The target is a HicB family antitoxin from a type II toxin-antitoxin system of Burkholderiales, possibly a single domain of it: MNLNAVIERDLATGLLVGSVPGNPGAHTQGESIEKVRTSLAEVNELLLEEGALQPESEFIATTMLAVA

The starting binder is a 94-residue minibinder: MKKEELEEELERRRRRRLRGLSRRSRDSFNFQARYVEKVAEVLKSMKNPKLKEKFLKLIKKHIKENIKDFLKDEKEAKKLIEIIDELFDELLNQ

The two are predicted to dock like this:
């Protein structure tokens, strides 16, 4: 199973937050992208193993917008 | 004392403890508080007790690792971990 992760930087701390859109249980944190990815994998594997990976929505795309 | 009044008093006590910490520690608290609020809702919805226990242990491990990595001061890191653990327990016992 492949999941799409979004990684954002908290501006106050510089820490990274990782999440899987549509999956409220897939949230993690870390100082590096690698740590966030590893931690997300651990969480999602646990949820999948227990049959608790229940997405609320489906990831479709990311896109770029020009704002003036 | 009613539960609502106790919760408000605990929040005030928590804010006072945070004022005694560095700004870096208070920023880390705000970050972790948002995180634990989200995952507490997930934990409350879990019906399998073994899954709930495993998930909670994993999340607490991630929080501790992050706090220690972010706050190099061991004393402040310990204090923040205690504050976050208490908040987490409060949210789970609502």
């Amino acid at each position: 199973m492949n999941l799409n992760a979004v990684i954002e930087r908290d501006l106050a701390t510089g820490l990274l937050v990782g999440s899987v859109p549509g999956n409220p249980g897939a949230h993690t944190q870390g100082e590096s992208i690698e740590k966030v990815r590893t931690s997300l994998a651990e969480v999602n594997e646990l949820l999948l193993e227990e049959g608790a990976l229940q997405p609320e929505s489906e990831f479709i795309a990311t896109t770029m917008l020009a704002v003036a | 004392m009613k539960k609502e009044e106790l919760e408000e008093e605990l929040e005030r006590r928590r804010r006072r403890r945070l004022r005694g910490l560095s700004r870096r520690s208070r920023d880390s608290f705000n970050f972790q508080a948002r995180y634990v609020e989200k995952v507490a809702e997930v934990l409350k919805s879990m019906k399998n007790p073994k899954l709930k226990e495993k998930f909670l242990k994993l999340i607490k491990k991630h929080i501790k690792e992050n706090i220690k990595d972010f706050l190099k001061d061991e004393k402040e890191a310990k204090k923040l971990i205690e504050i976050i653990d208490e908040l987490f327990d409060e949210l789970l016992n609502q």

The binder's second helix lies against target strands bearing D10, L15, V17 and H27 to Q29. Its third helix follows the target's helical stretch from K35 to E50 and also reaches the loop residues T13 and E31. All structures here are models, so every effect on binding is a prediction, not a measurement. Each design is compared with the parent, the best binder so far.

The binder's R34 forms a salt bridge with target D10, while its H62 rests on target S39 and hydrogen-bonds to E42. True or false: R34I with H62Y would favor binding.

False; the pair is predicted to disfavor it. The model cannot place this binder reliably, so its contacts are unknown. Isoleucine cannot pair with an acid, and tyrosine may be too long for the histidine's space. Either could be responsible.

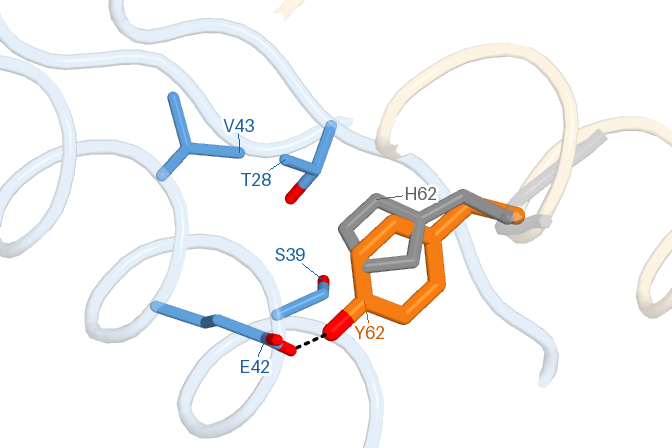
H62Y is shown near target S39, E42 and V43, with the old side chain gray, the new one orange and the target blue. Dashes in these pictures mark polar contacts in a single prediction; the text goes by what most predictions agree on, which may be fewer bonds.

Would F31A and D69K make the binder better, given that F31 covers target D10, L15, V17 and Q29, and D69 only grazes target E31?

Probably not; predicted binding looks worse, and no dependable complex emerges. Alanine would leave much of the nonpolar strand surface uncovered, though the charge reversal at 69 may also contribute.

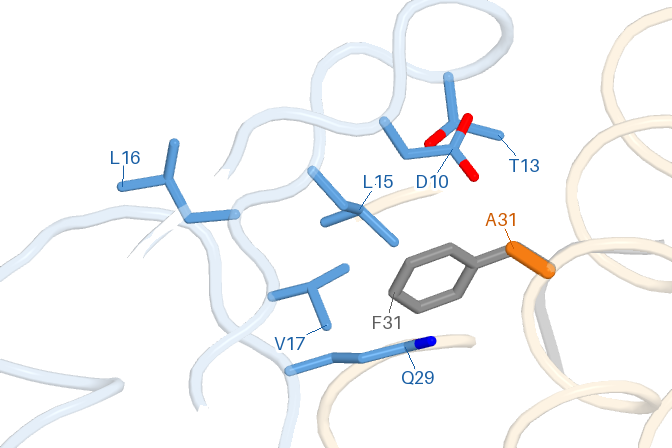
F31A is shown with target D10, L15, V17 and Q29.

The binder's Y35 lies along target H27, T28 and Q29, hydrogen-bonding to the H27 backbone, and its L51 touches target L46 and E50. If Y35L and L51Y were the only differences from the parent, would binding remain the same?

No, it is expected to decrease. The binder's position is uncertain, but a branched leucine may follow the strand poorly, or tyrosine may crowd the target helix.

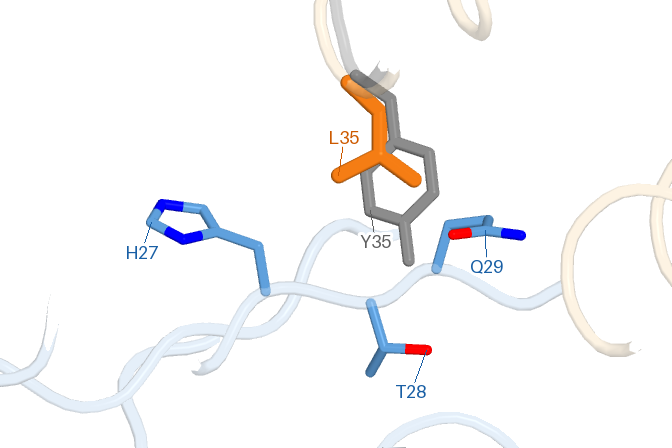
Y35L is shown beside target H27, T28 and Q29.

If Y35S replaced that same strand-covering tyrosine, and K61H the lysine paired with target E42, would you call the result a stronger or weaker binder?

Weaker, by prediction, again without a trustworthy placement. Serine is probably too small to cover the strand, and histidine, short and mostly uncharged, is a poor stand-in for lysine in a salt bridge.

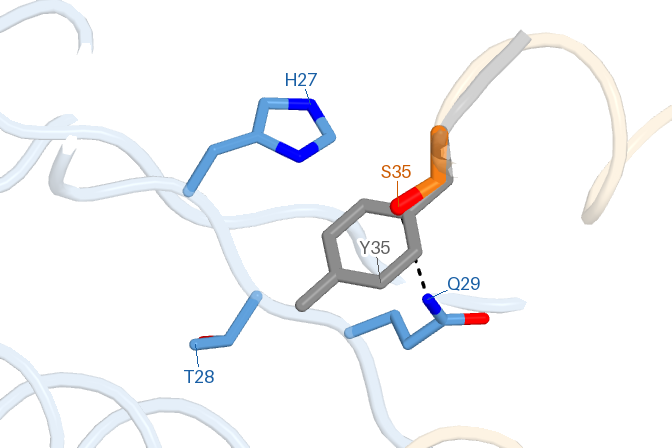
Y35S is shown against target H27, T28 and Q29.

The binder's M46, in a loop, brushes target L47, and its F55 leans on target L46. May I ask whether M46R with F55V is bad news for binding?

Yes, it is predicted to be bad news, and the model settles on no clear arrangement. Valine may fall short of the target's leucines, while arginine brings a charge close to them.

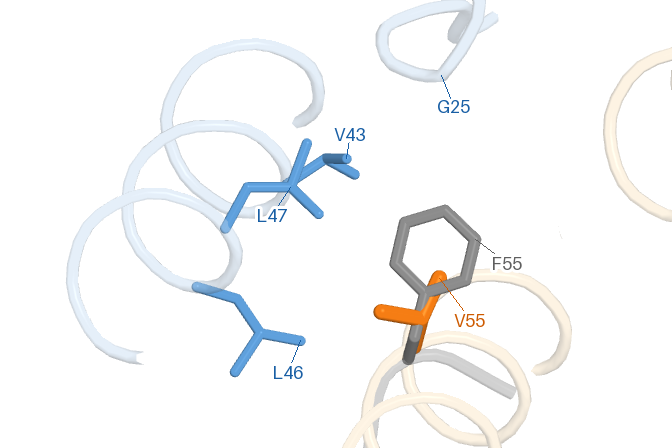
F55V is shown with target G25, V43, L46 and L47.

The binder's D27 is just within reach of target A12 and T13. Its F70 covers target T13 and L15 and makes a backbone hydrogen bond with E31. Can you tell me whether binding gets worse or better with D27V and F70N?

Most likely neither, according to the model. V27 settles against target A12, N70 hydrogen-bonds to target E31, and the binder's F31 picks up target T13. These contacts may offset the lost ring. The parent stays.

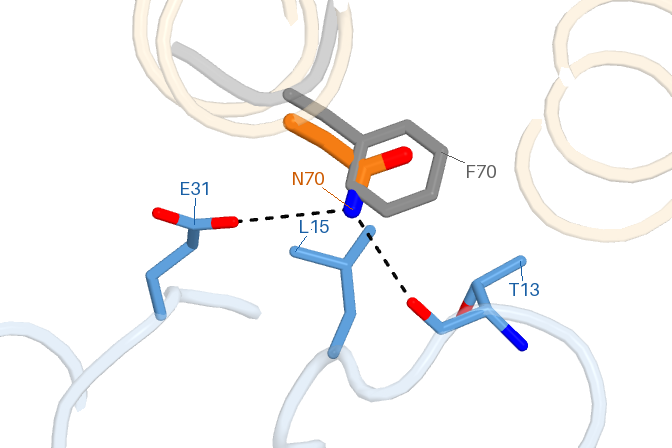
F70N is shown with target T13, L15 and E31.

True or false: binding would be favored by I63Y, at a residue that skims target Q29, together with F70L, at the ring over target T13 and L15.

False; the model says it would be disfavored. Y63 still hardly meets Q29, and L70 keeps L15 but loses T13 and the bond to E31. The binder's D27 and F55 gain target A12 and V43, respectively, but apparently too little to repay those losses or any cost of housing the tyrosine.

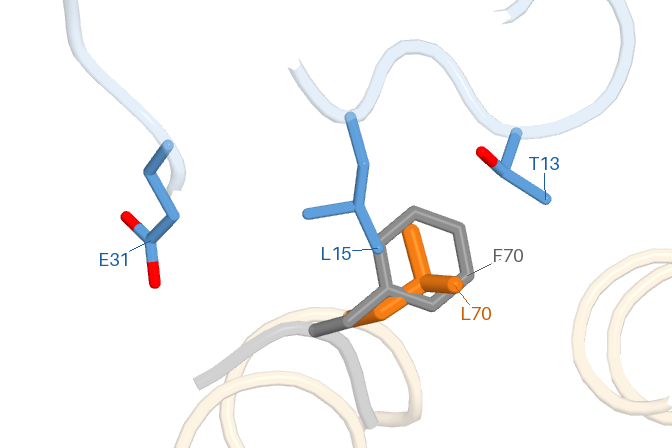
F70L is shown near target T13, L15 and E31.

The binder's F31 sits on target D10, L15, V17 and Q29, and its Y35 runs along target H27 to Q29 with a hydrogen bond to the backbone. Would F31L and Y35M make the binder better?

Probably, yes; predicted binding improves, and this becomes the parent. L31 keeps all but V17, and M35 keeps the packing without the hydrogen bond. Binder D27 gains target A12, while binder E65 loses its salt bridge to target K35. The contacts alone do not explain the gain. Perhaps flexible, unbranched methionine fits the strand in a way leucine and serine could not, although L31 may deserve the credit.

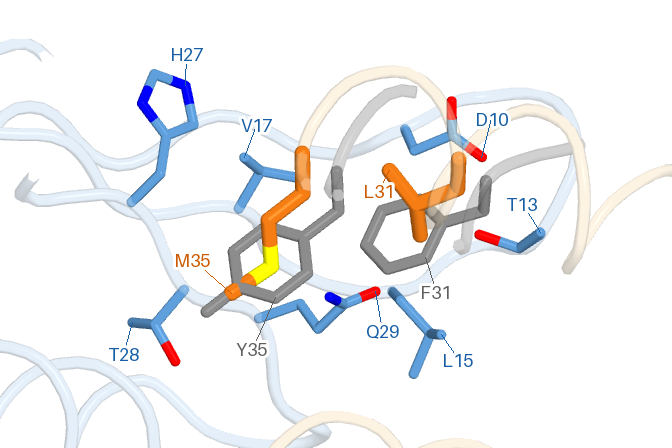
F31L and Y35M are shown over target D10, L15, V17 and H27 to Q29.

The binder's S28 has a glancing contact with target T13, and its K38 lies against target H27. With S28R and K38V as the only differences, would binding remain the same?

Yes, it is predicted to stay about level, so neither is kept. R28 reaches target L15 and hydrogen-bonds to Q29, while V38 trades H27 for P24. Among other shifts, binder L31 gains target V17, but binder M35 loses target T28 and binder N66 loses a bond to the Q29 backbone. Gains and losses seem to cancel.

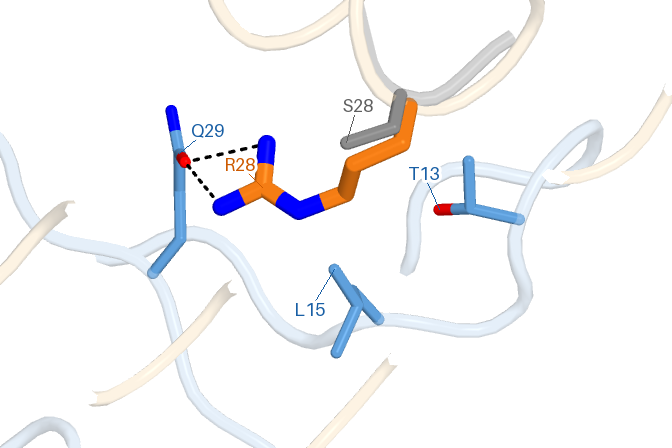
S28R is shown with target T13, L15 and Q29.

In the current parent, F55 touches target G25, L46 and L47, and I59 is at the fringe of target V43. Would F55A with I59V give a stronger or weaker binder?

Weaker, the model predicts. A55 retains only L46, and V59 has no lasting contact. Binder V42 slips from target P24 to L47, and binder M46 picks up target E50 and A52. As with valine earlier, a small residue at 55 probably underfills the space between the target's loop and helix.

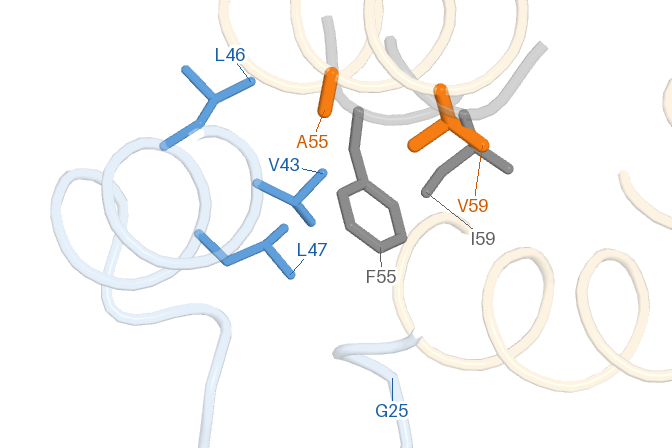
F55A and I59V are shown with target G25, V43, L46 and L47.

The binder's L58 nestles against target E42 and V43, and its F70 against target T13 and L15. If you don't mind my asking, is L58P with F70W bad news for binding?

Yes, very bad news: predicted binding falls sharply, with no reliable complex. Proline lacks the backbone hydrogen that a helix needs, so it may distort the third helix, though the tryptophan could share the blame.

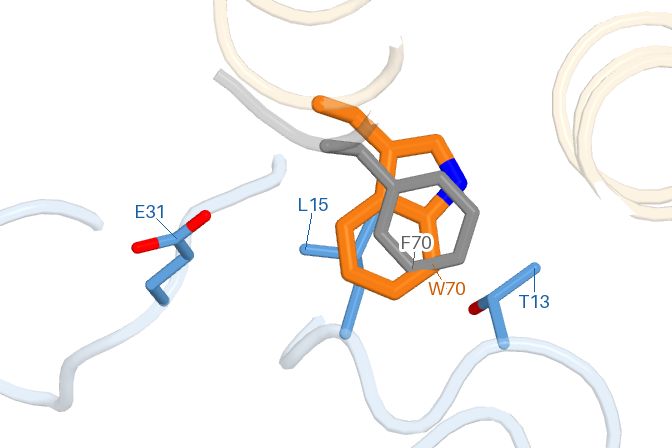
F70W is shown beside target T13, L15 and E31.

Can you tell me, please, whether binding gets worse or better when F70W, over target T13 and L15, is instead paired with K61Q, at a lysine now only brushing target E42?

Worse, most likely, in the model. W70 touches the same residues as phenylalanine, and Q61 makes no steady contact. Binder L51 loses target E50, although binder N48 and K54 gain polar links to target E50 and E49. The lost charge or the larger ring could be at fault. The milder decline suggests that proline did much of the previous damage.

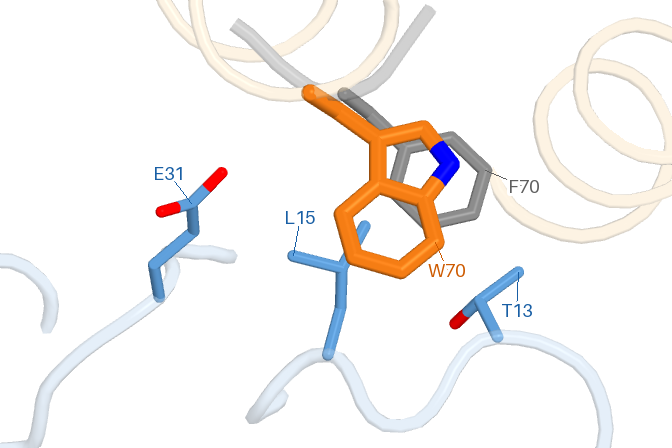
F70W, here paired with K61Q, is shown near target T13, L15 and E31.

The binder's K38 rests on target H27, and its F55 on target G25, L46 and L47. True or false: K38R with F55Y would favor binding.

True, by prediction, and both pass into the new parent. R38 adds a hydrogen bond to H27. Y55 stays against G25 and hydrogen-bonds to its backbone, and binder E65 regains target K35. Both substitutions plausibly help by keeping a similar shape while reaching a polar partner, but neither is tested alone.

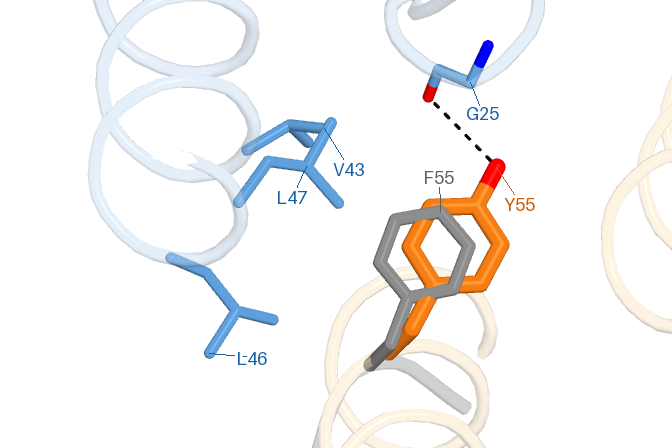
F55Y is shown with target G25, V43, L46 and L47.

The binder's V39 has no regular partner on the target, and its N66 touches target Q29. Would V39W and N66V make the binder better?

Probably, yes; modeled binding improves, and this design becomes the parent. W39 lies against target H27 and hydrogen-bonds to its backbone, as Y35 once did. V66 keeps Q29 and adds target L15. Binder M35 gains target V17 and Q29, and binder L51 gains target L46, though the E65 salt bridge is lost again. Fuller coverage of the strands is a likely explanation.

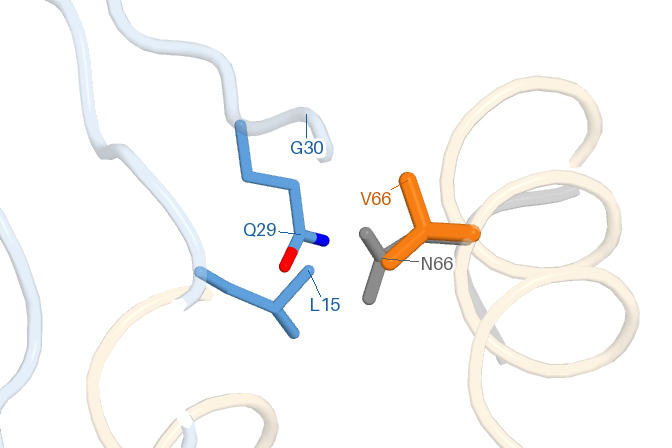
N66V is shown with target L15, Q29 and G30.

The binder's R38 lies on target H27, while its F70 covers target T13 and L15 and bonds through the backbone with E31. If R38L and F70Y were the only changes, would binding remain the same?

Yes, it is expected to be much the same, and the parent stands. L38 still touches H27, and Y70 keeps the old contacts while adding a hydrogen bond to the T13 backbone. Binder M35 loses target Q29 and binder Y55 loses target L46, which may cancel that benefit.

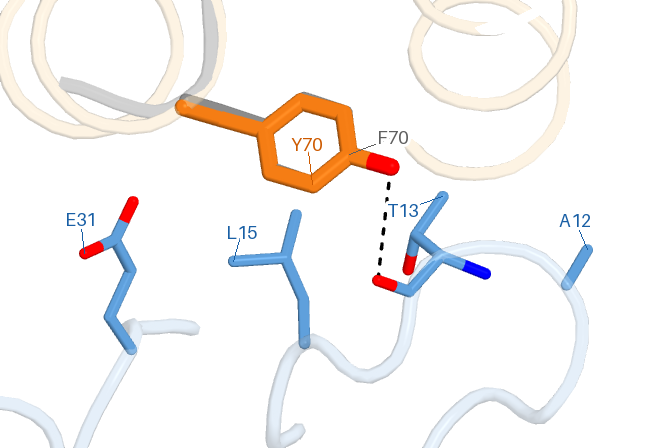
F70Y is shown with target A12, T13, L15 and E31.

The binder's L51 packs against target L46 and E50, and its K61 forms a salt bridge with target E42. With L51N and K61H, would you call the binder stronger or weaker?

Much weaker, by prediction. N51 hydrogen-bonds to E50 but leaves L46, and H61 has no stable partner. Binder V42 and Y55 lose their packing on target P24 and G25, and binder H62 shifts from target S39 to Q29. Giving up both a nonpolar contact and a charge pair may unseat the third helix.

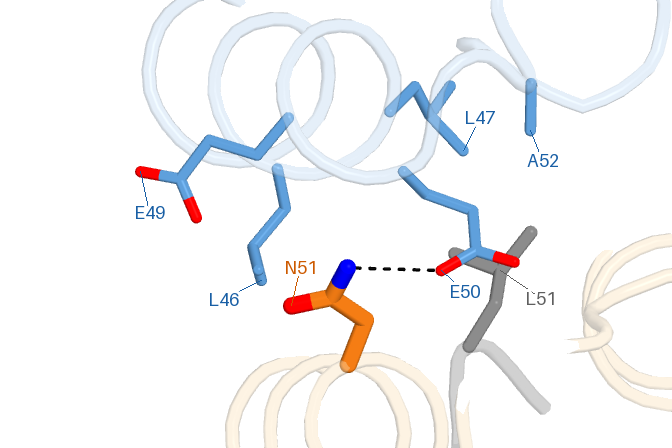
L51N is shown with target L46, L47, E49 and E50.

The best design overall carries F31L, Y35M, K38R, V39W, F55Y and N66V. Its modeled interface is confident, and it is predicted to bind far better than the starting binder: MKKEELEEELERRRRRRLRGLSRRSRDSFNLQARMVERWAEVLKSMKNPKLKEKYLKLIKKHIKEVIKDFLKDEKEAKKLIEIIDELFDELLNQ

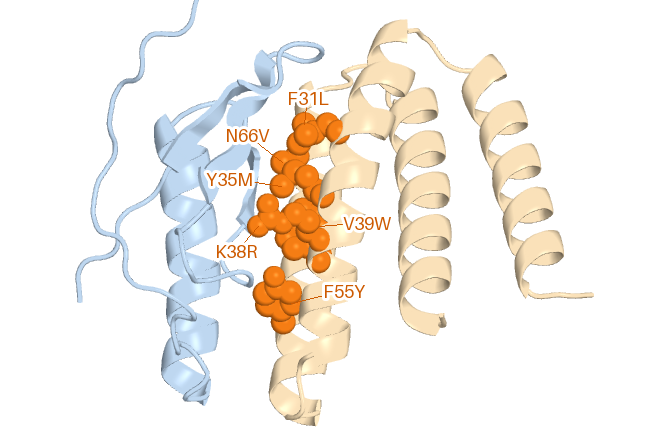
The final complex is shown with the target pale blue, the binder pale orange and the substituted side chains as orange spheres.

What does this target want from a binder? Since substitutions came in pairs, single positions remain inferences. On the strands, the predictions favor nonpolar cover from binder L31, M35 and V66 over target L15, V17 and H27 to Q29, with W39 bonding to the H27 backbone. Between the target's loop and helix they favor a ring at binder 55, particularly tyrosine reaching the G25 backbone, flanked by leucines at 51 and 58. They also favor keeping binder R34, K61 and H62 opposite target D10 and E42.

Binder positions 38 and 70 look more tolerant, although designs with leucine or tryptophan at 70 are predicted to bind less well. The predictions argue against very small side chains at 31, 35 and 55, proline within the third helix, and trading the leucine at 51 or the lysine at 61 for a neutral polar residue.